The target is a bacterial nucleotidyltransferase family protein.

Target sequence: MNLIPASHILTFCSAMVDSGPPFRLLRNIDNELPDRLSSGKDIDILVRWQDSEKLEKWMPQAGFHRTPHPFQNEKFLYGVHPFRFYRNNNAPFIIDCHFELACRSLNKGEWIPLDQTIQSQAWTSCGYHLVDGLHIPGLNPVCEWIHLLTRCVFDKRRFEKGYIRRIDHLMARLNETEMLEISRLVFFKFSMSLLALLQTGRYTEIIREHLHFTDY

Starting minibinder sequence: GAEEILKDARYDLEEALELVEDQRDNPEDFEGSLDELISRAEQVLAKFVQRMKEQVSDPAKKREFKETMQAGLAWVGLPEAERRGGRVLAQL

Predicted starting complex, target first:
């Protein structure tokens, strides 16, 4: 496995913090940044659509050029803007930029937005990832928690161990009312069952129970 | 038609290659080996190559299919997956 040199990742992150548009690092599972990112993997960021033109001007200055995904199958519904991918000839990683917090629908290839309340909350504050001494803005804890859940349940349809570790870490620091309120915006009446299963570590059952709930 | 085969192939191959990527990065989360997941992606691709052979005569559409699939395989950044997928595409 060929790892991306940490210096390339740190150079990008530092430049974006210093001079890029406002952004949120979406994920840093198991603190893989900066030392454990495999060649060809993405760094996933969130930028507001209102800043999309600033991003488009800034990325070339940072050495990254927009590169459409060769498959381009995705349908972006209900106001989700198409994701943008950026590559650099000298830095062999991909920047995957989203403009809304979104997840897959039940239909193949569709992306739908999370509730506008969640979109707004994501920009009222941030959390931080410590990446080799650099503080990179990410989602605040409750928004990261719900984002990771939607990624596991809707996008991947499984809970990987790194995701579980991060979800558990966040959940230990969030109060139950916070978790219930935000989860009801995504999981609706399944939210009480979801929280109970999370609190008892029954991650495989979440996928199965959610499928049964949505089949009706 | 060729357009529908290409659309379906992009969806199914993208899903299969995402599992290959995820296994490479998190082998502890998977019961199957990387080789097994690459084999599944090959089988998906071979299915669509066969549909292209049976249903499409236009060389330009065959070329578009090959080029799109090759680019998707290259996007993964795994030389073995790219090589094995390329071998399947060569049959078209």
């Amino acid at each position: 496995m060929n790892l991306i040199p940490a210096s390339h990742i740190l150079t990008f992150c530092s430049a974006m913090v210093d001079s890029g548009p406002p952004f949120r690092l979406l994920r840093n599972i198991d603190n893989e940044l900066p030392d454990r990112l495999s060649s060809g993997k993405d760094i996933d960021i969130l930028v507001r659509w209102q800043d999309s033109e600033k991003l488009e001007k800034w990325m070339p200055q940072a050495g990254f050029h927009r590169t459409p995904h060769p498959f381009q199958n995705e349908k972006f519904l209900y106001g989700v803007h198409p994701f943008r991918f950026y590559r650099n000839n000298n830095a062999p990683f991909i920047i995957d930029c989203h403009f809304e917090l979104a997840c897959r629908s039940l239909n193949k290839g569709e992306w739908i937005p999370l509730d506008q309340t969640i979109q707004s909350q994501a920009w009222t504050s941030c959390g931080y990832h410590l990446v080799d001494g650099l503080h990179i803005p990410g989602l605040n804890p409750v928004c990261e928690w719900i984002h990771l859940l939607t990624r596991c349940v809707f996008d991947k349809r499984r809970f990987e161990k790194g995701y579980i570790r991060r979800i558990d870490h966040l959940m230990a620091r969030l109060n139950e009312t916070e978790m219930l309120e935000i989860s009801r915006l995504v999981f609706f009446k399944f939210s009480m069952s979801l929280l109970a299963l999370l609190q008892t570590g029954r991650y495989t059952e979440i996928i199965r129970e959610h499928l049964h709930f949505t089949d009706y | 038609g060729a357009e529908e085969i290409l659309k379906d192939a992009r969806y199914d191959l993208e899903e299969a290659l995402e599992l290959v990527e995820d296994q490479r990065d998190n082998p502890e989360d998977f019961e199957g080996s990387l080789d097994e997941l690459i084999s599944r992606a090959e089988q998906v691709l071979a299915k669509f190559v066969q549909r292209m052979k049976e249903q499409v005569s236009d060389p330009a559409k065959k070329r578009e299919f090959k080029e799109t699939m090759q680019a998707g395989l290259a996007w993964v950044g795994l030389p073995e997956a790219e090589r094995r997928g390329g071998r399947v595409l060569a049959q078209l």

All structures and binding effects described here are computed, not measured.

After the binder mutations p.Tyr11Leu and p.Trp75Leu, predicted binding deteriorates sharply. In the starting design, Tyr11 in helix 1 contacts the target's Asn73, Lys108 and Gly109, while Trp75 in helix 3 rests against target residues Thr67 through Pro70, Phe85, Arg87 and Ile94. The variant cannot be placed reliably on the target. Leucine may be too small to replace these aromatic rings, though either substitution could be responsible.

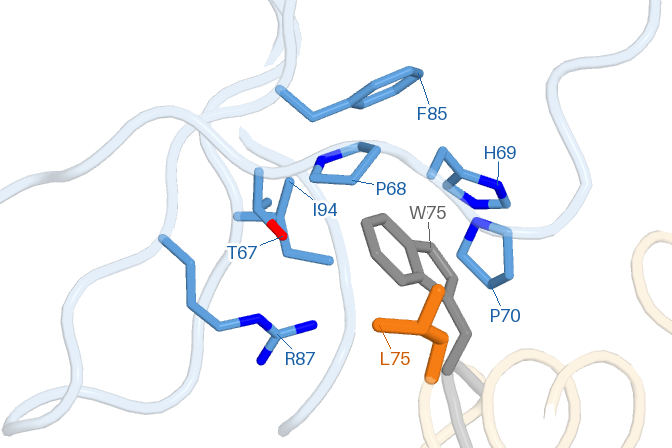
The p.Trp75Leu site with target Thr67 through Pro70, Phe85, Arg87 and Ile94, showing the old side chain in gray, the new in orange and the target in blue. In every panel, a dashed line is a polar contact in that particular model; the text counts only contacts that most of the models share.

The binder with p.Arg10Gln and p.Gly72Met is predicted to underperform the current lead, still the starting design. Arg10 in helix 1 packs and hydrogen bonds with the target's Phe71 and Asn73, which glutamine only grazes. Met72 in helix 3 adds packing on Phe71, but binder Leu13 loses that ring and binder Tyr11 loses Asn73. New contacts elsewhere apparently fail to compensate.

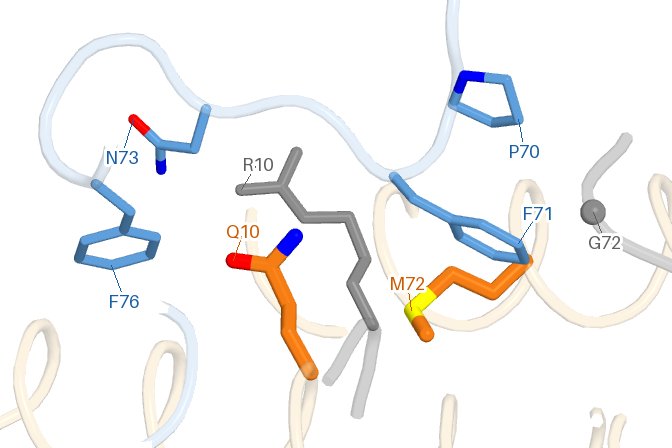
The p.Arg10Gln and p.Gly72Met sites with target Pro70, Phe71, Asn73 and Phe76.

Swapping in p.Arg24Met and p.Asn26His is expected to leave a weaker binder. Methionine, late in helix 1, packs against target Met1 as arginine does, and loop position 26 remains at the fringe of the interface. Nearby, binder Glu28 loses its packing on target Lys161 and its salt bridge to Arg165, so the cost may be indirect.

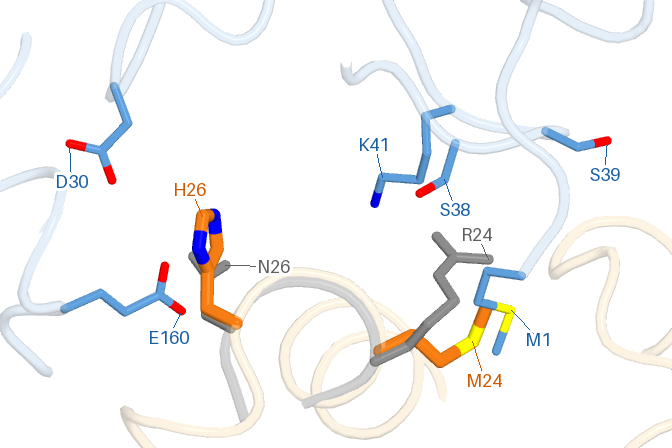
The p.Arg24Met and p.Asn26His sites with target Met1, Asp30, Ser38, Ser39, Lys41 and Glu160.

With the current lead as the baseline, p.Arg10Leu with p.Gly72Ala lowers predicted affinity. Leu10 trades arginine's hydrogen bonds for hydrophobic packing on target Phe71 and Phe76, and Ala72 settles against target Pro70 and Phe71. Despite new salt bridges elsewhere, the binder loses the contact of Tyr11 with target Asn73 and the salt bridge from Asp12 to target Lys108. As with methionine, a side chain at position 72 may shift how the helices sit.

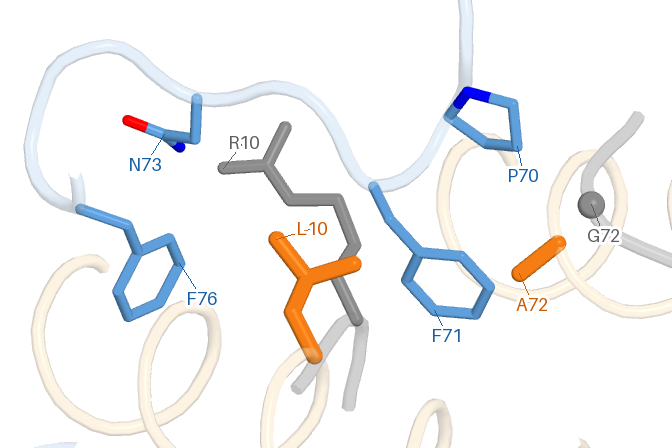
The p.Arg10Leu and p.Gly72Ala sites with target Pro70, Phe71, Asn73 and Phe76.

For binding to the target, p.Asp29Glu with p.Trp75Asp is predicted to be very harmful. Asp29, in the loop after helix 1, packs against target Glu160 and Lys161 and hydrogen bonds to the Lys161 backbone. The variant yields no dependable model of the complex. Glutamate lengthens the side chain but keeps its charge, so the likelier cause is a small carboxylate replacing tryptophan's broad, mostly nonpolar ring.

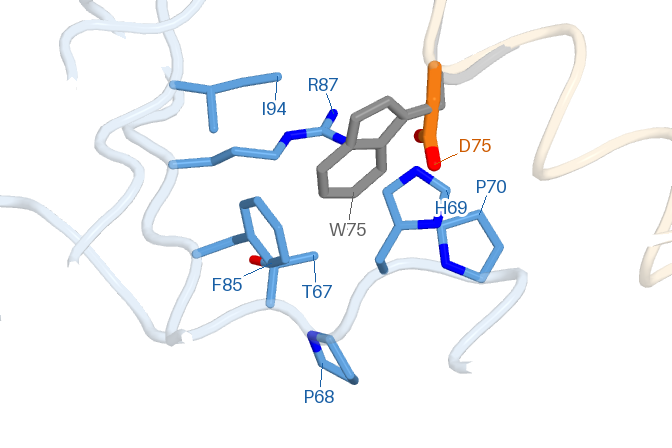
The p.Trp75Asp site, laid onto the earlier design's pose, with target Thr67 through Pro70, Phe85, Arg87 and Ile94.

If p.Asp22His and p.Val76Leu are made, the binder is expected to bind worse. Asp22 in helix 1 forms salt bridges with target Lys156 and Arg158, whereas histidine only leans on target Glu160. In helix 3, leucine gives up valine's faint contact with target Gly40. The lost charge pairing probably matters more, and binder Glu28 also loses its salt bridge to target Arg165.

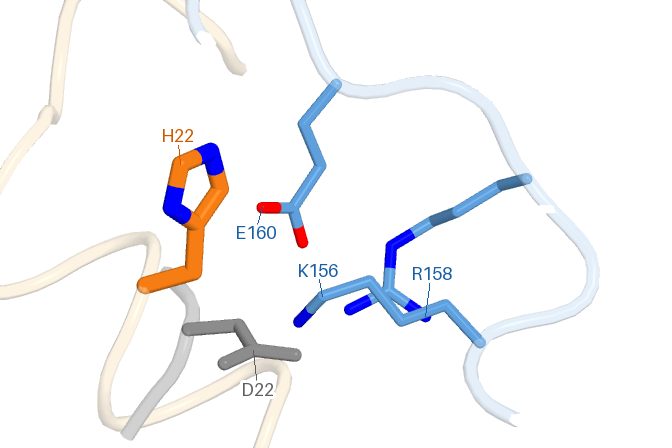
The p.Asp22His site with target Lys156, Arg158 and Glu160.

After p.Asp29Arg and p.Ala71Glu, modelled binding deteriorates greatly, and the binder's placement becomes uncertain. Arginine might seem a good partner for target Glu160, but it cannot accept a hydrogen bond as aspartate can, and it brings positive charge near target Lys161. Binder Ala71 in helix 3 lies against target Pro70, where a larger, charged side chain may fit poorly. The two effects cannot be separated.

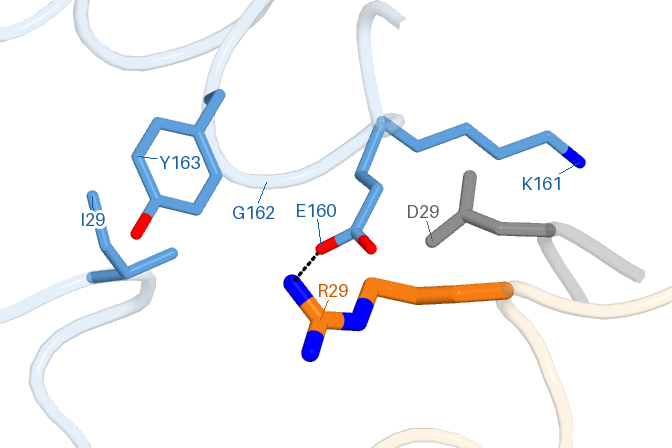
The p.Asp29Arg site with target Ile29, Glu160, Lys161, Gly162 and Tyr163.

The binder with p.Lys7Val and p.Met69Val roughly matches the current lead in predicted binding. Position 7 in helix 1 only brushes target Asn73 with either side chain. In helix 3, valine largely gives up methionine's packing on target Phe71, while binder Glu14 gains a salt bridge to target Arg104. The packing is either dispensable or compensated, and neither mutation is kept.

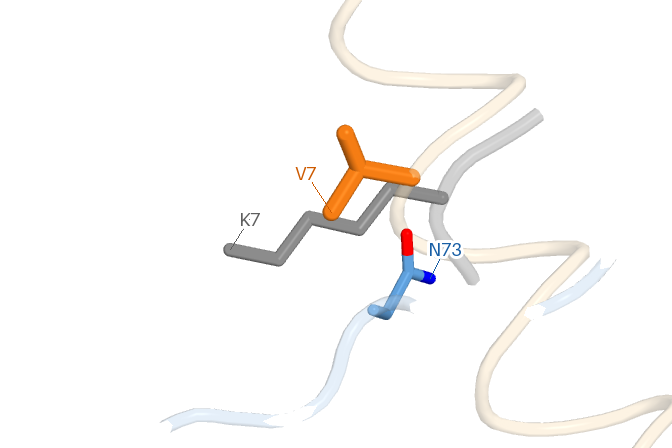
The p.Lys7Val site with target Asn73.

Swapping in p.Arg10Lys and p.Leu19Val should leave an about equally good binder, according to the prediction. Lysine keeps the packing on target Phe71 and Asn73 without arginine's hydrogen bonds, suggesting that those bonds are not essential. Position 19 in helix 1 stays at the edge of target Arg158. The lead is unchanged.

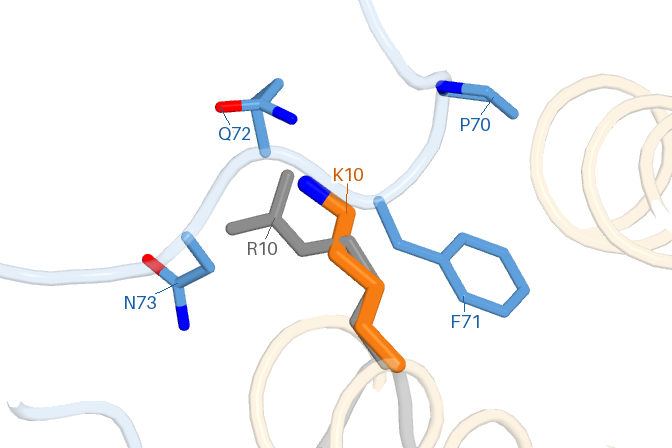
The p.Arg10Lys site with target Pro70, Phe71, Gln72 and Asn73.

Relative to the current lead, p.Asp25Asn with p.Asn26Ser raises predicted affinity. At the end of helix 1, Asn25 still packs on target Lys41 but lacks aspartate's salt bridge to it and hydrogen bond to target Ser38. Ser26, like the asparagine it replaces, scarcely reaches target Glu160. These contacts do not explain the gain. Both mutations are carried forward in the new lead.

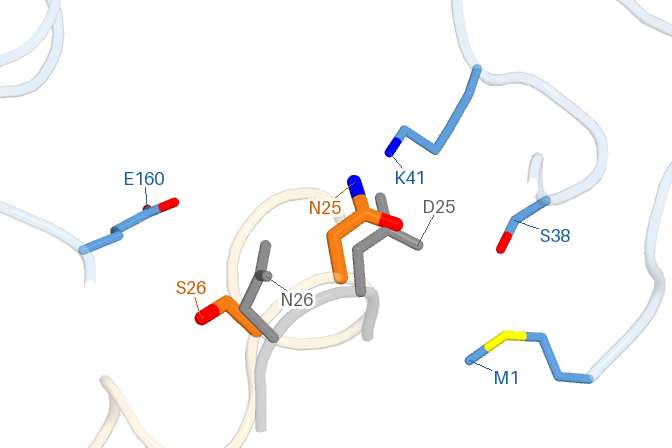
The p.Asp25Asn and p.Asn26Ser sites with target Met1, Ser38, Lys41 and Glu160.

The pair p.Asp22Tyr and p.Ala71Ser is computed to be highly detrimental to binding. Tyr22 packs on target Glu160 and hydrogen bonds to the Lys161 backbone, but forfeits the salt bridges to Lys156 and Arg158. Ser71 keeps alanine's contact with target Pro70, while binder Arg10 and Tyr11 lose hydrogen bonds. Together with the histidine variant, this suggests that position 22 needs its negative charge.

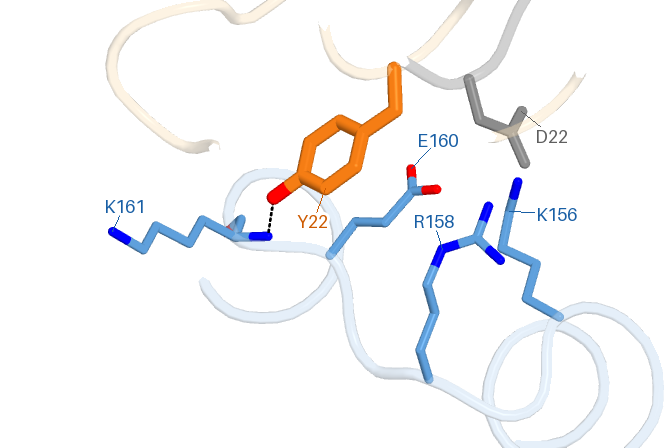
The p.Asp22Tyr site with target Lys156, Arg158, Glu160 and Lys161.

If p.Glu15Asn and p.Glu18Ser are made, the binder is predicted to bind far worse. In the lead, these helix 1 glutamates face basic target residues: Glu15 skims Lys108, and Glu18 forms a salt bridge with Arg104. Neither shorter, neutral replacement holds a lasting contact, and binder Arg10 loses its hydrogen bonds to target Phe71 and Asn73. Reduced charge complementarity is a plausible cause, perhaps compounded by a less stable helix.

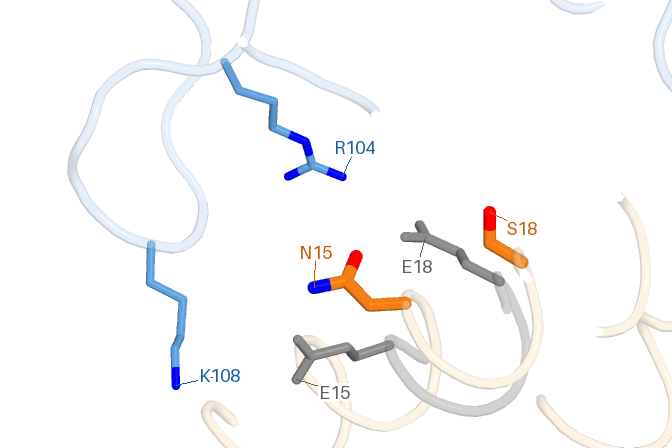
The p.Glu15Asn and p.Glu18Ser sites with target Arg104 and Lys108.

After p.Arg10Gln and p.Leu13Thr, predicted binding remains comparable. Gln10 packs on target Phe71 and Asn73 and replaces arginine's hydrogen bonds with one to the backbone of target Gln72. Thr13 in helix 1 loses leucine's contact with Phe71. Glutamine can thus be tolerated at position 10, which casts suspicion on p.Gly72Met in the earlier pairing. Neither mutation is retained.

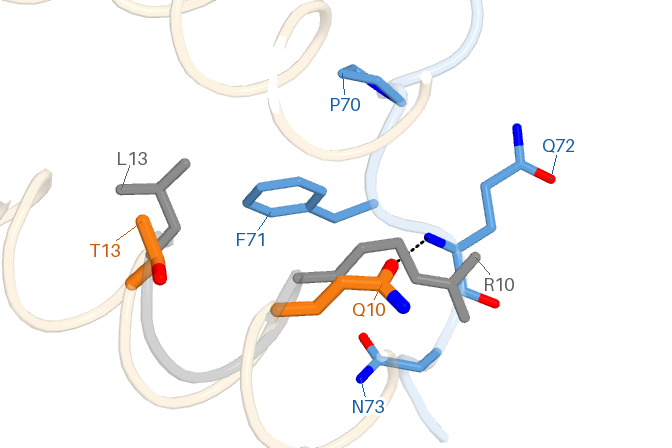
The p.Arg10Gln and p.Leu13Thr sites with target Pro70, Phe71, Gln72 and Asn73.

The binder with p.Asp29Tyr and p.Thr68Ile is predicted to fall far short of the current lead. Tyr29 hydrogen bonds to target Asp30 and Arg165, but drops aspartate's contact with Glu160 and its bond to the Lys161 backbone. Ile68 in helix 3 packs on target Phe71 as threonine does, while binder Arg10 and Glu14 lose hydrogen bonds to target Asn73. The loop may need a short side chain, although position 29 is never changed alone.

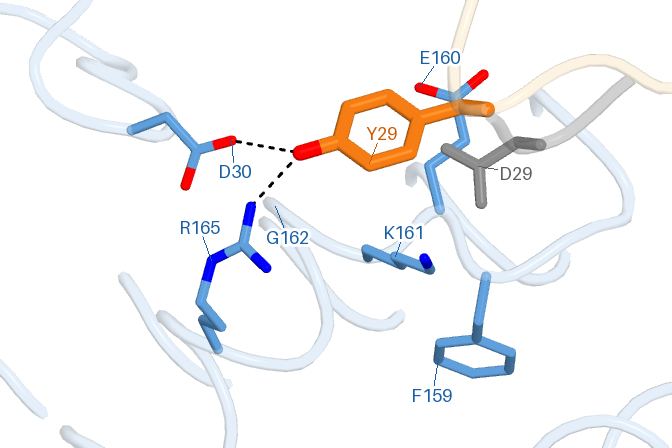
The p.Asp29Tyr site with target Asp30, Phe159, Glu160, Lys161, Gly162 and Arg165.

Swapping in p.Arg10Leu and p.Asn25Asp is expected to produce a stronger binder. Leu10 exchanges arginine's hydrogen bonds for packing on target Phe71 and Phe76, and the restored Asp25 simply packs on target Lys41, as asparagine does. Binder Tyr11 moves its hydrogen bond from the backbone of target Asn73 to that of Phe76, and binder Glu14 engages target Gln72 and Arg104. Leucine plausibly suits these aromatic rings, and its earlier setback may reflect p.Gly72Ala or the absence of Ser26. This variant becomes the lead.

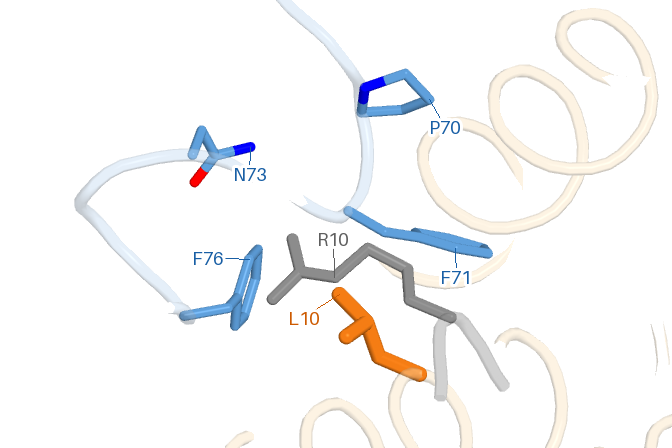
The p.Arg10Leu site with target Pro70, Phe71, Asn73 and Phe76.

Against the current lead, p.Glu14Gln with p.Ser39Ala greatly lowers predicted affinity. Gln14 in helix 1 still packs on target Phe71, but exchanges the Arg104 salt bridge and Gln72 hydrogen bond for a bond to target Glu74. Binder Leu10 and Tyr11 lose their packing and hydrogen bond, respectively, with target Phe76. Position 39 in helix 2 has no lasting target contact either way, so the missing charge is the likelier cause.

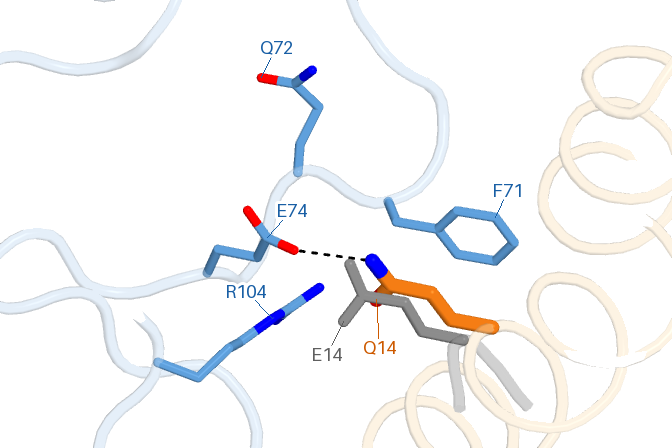
The p.Glu14Gln site with target Phe71, Gln72, Glu74 and Arg104.

The best design overall is therefore the current lead, which differs from the start by p.Arg10Leu and p.Asn26Ser. It has a confidently modelled interface and is predicted to bind far better than the starting design.

Final sequence: GAEEILKDALYDLEEALELVEDQRDSPEDFEGSLDELISRAEQVLAKFVQRMKEQVSDPAKKREFKETMQAGLAWVGLPEAERRGGRVLAQL

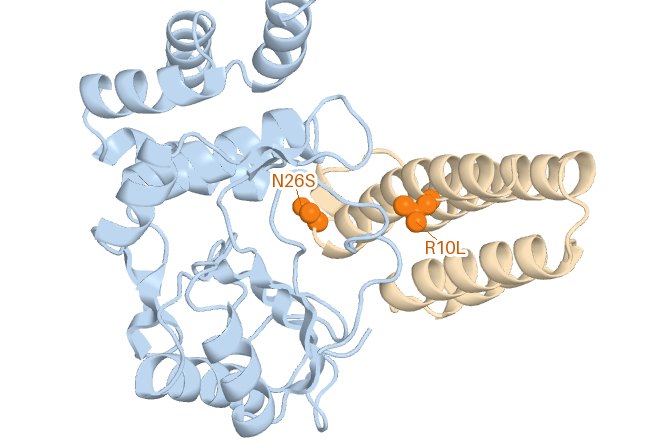
The whole final complex, with the target in pale blue, the binder in pale orange and the side chains that differ from the start as orange spheres.

Because the mutations come in pairs, the preferences of individual positions are inferences. The predictions favor a large aromatic residue, Trp75, against target Thr67 through Pro70, Phe85 and Ile94. They also favor Leu10 against target Phe71 and Phe76, beside Tyr11 contacting Phe76, Lys108 and Gly109. Along helix 1, they favor acidic side chains facing the target's basic ones: Asp12 toward Lys108, Glu14 and Glu18 toward Arg104, and Asp22 toward Lys156 and Arg158. In the following loop, they favor a short Asp29 bonded to the target's Lys161 backbone, and Ser26, whose contacts offer no clear reason.

Binder positions 7, 13, 19, 25 and 69 appear more tolerant. The predictions argue against replacing Trp75 with a smaller residue, neutralizing the acids at 14, 18 and 22, or enlarging Asp29, Ala71 or Gly72, even where a larger side chain offers new contacts.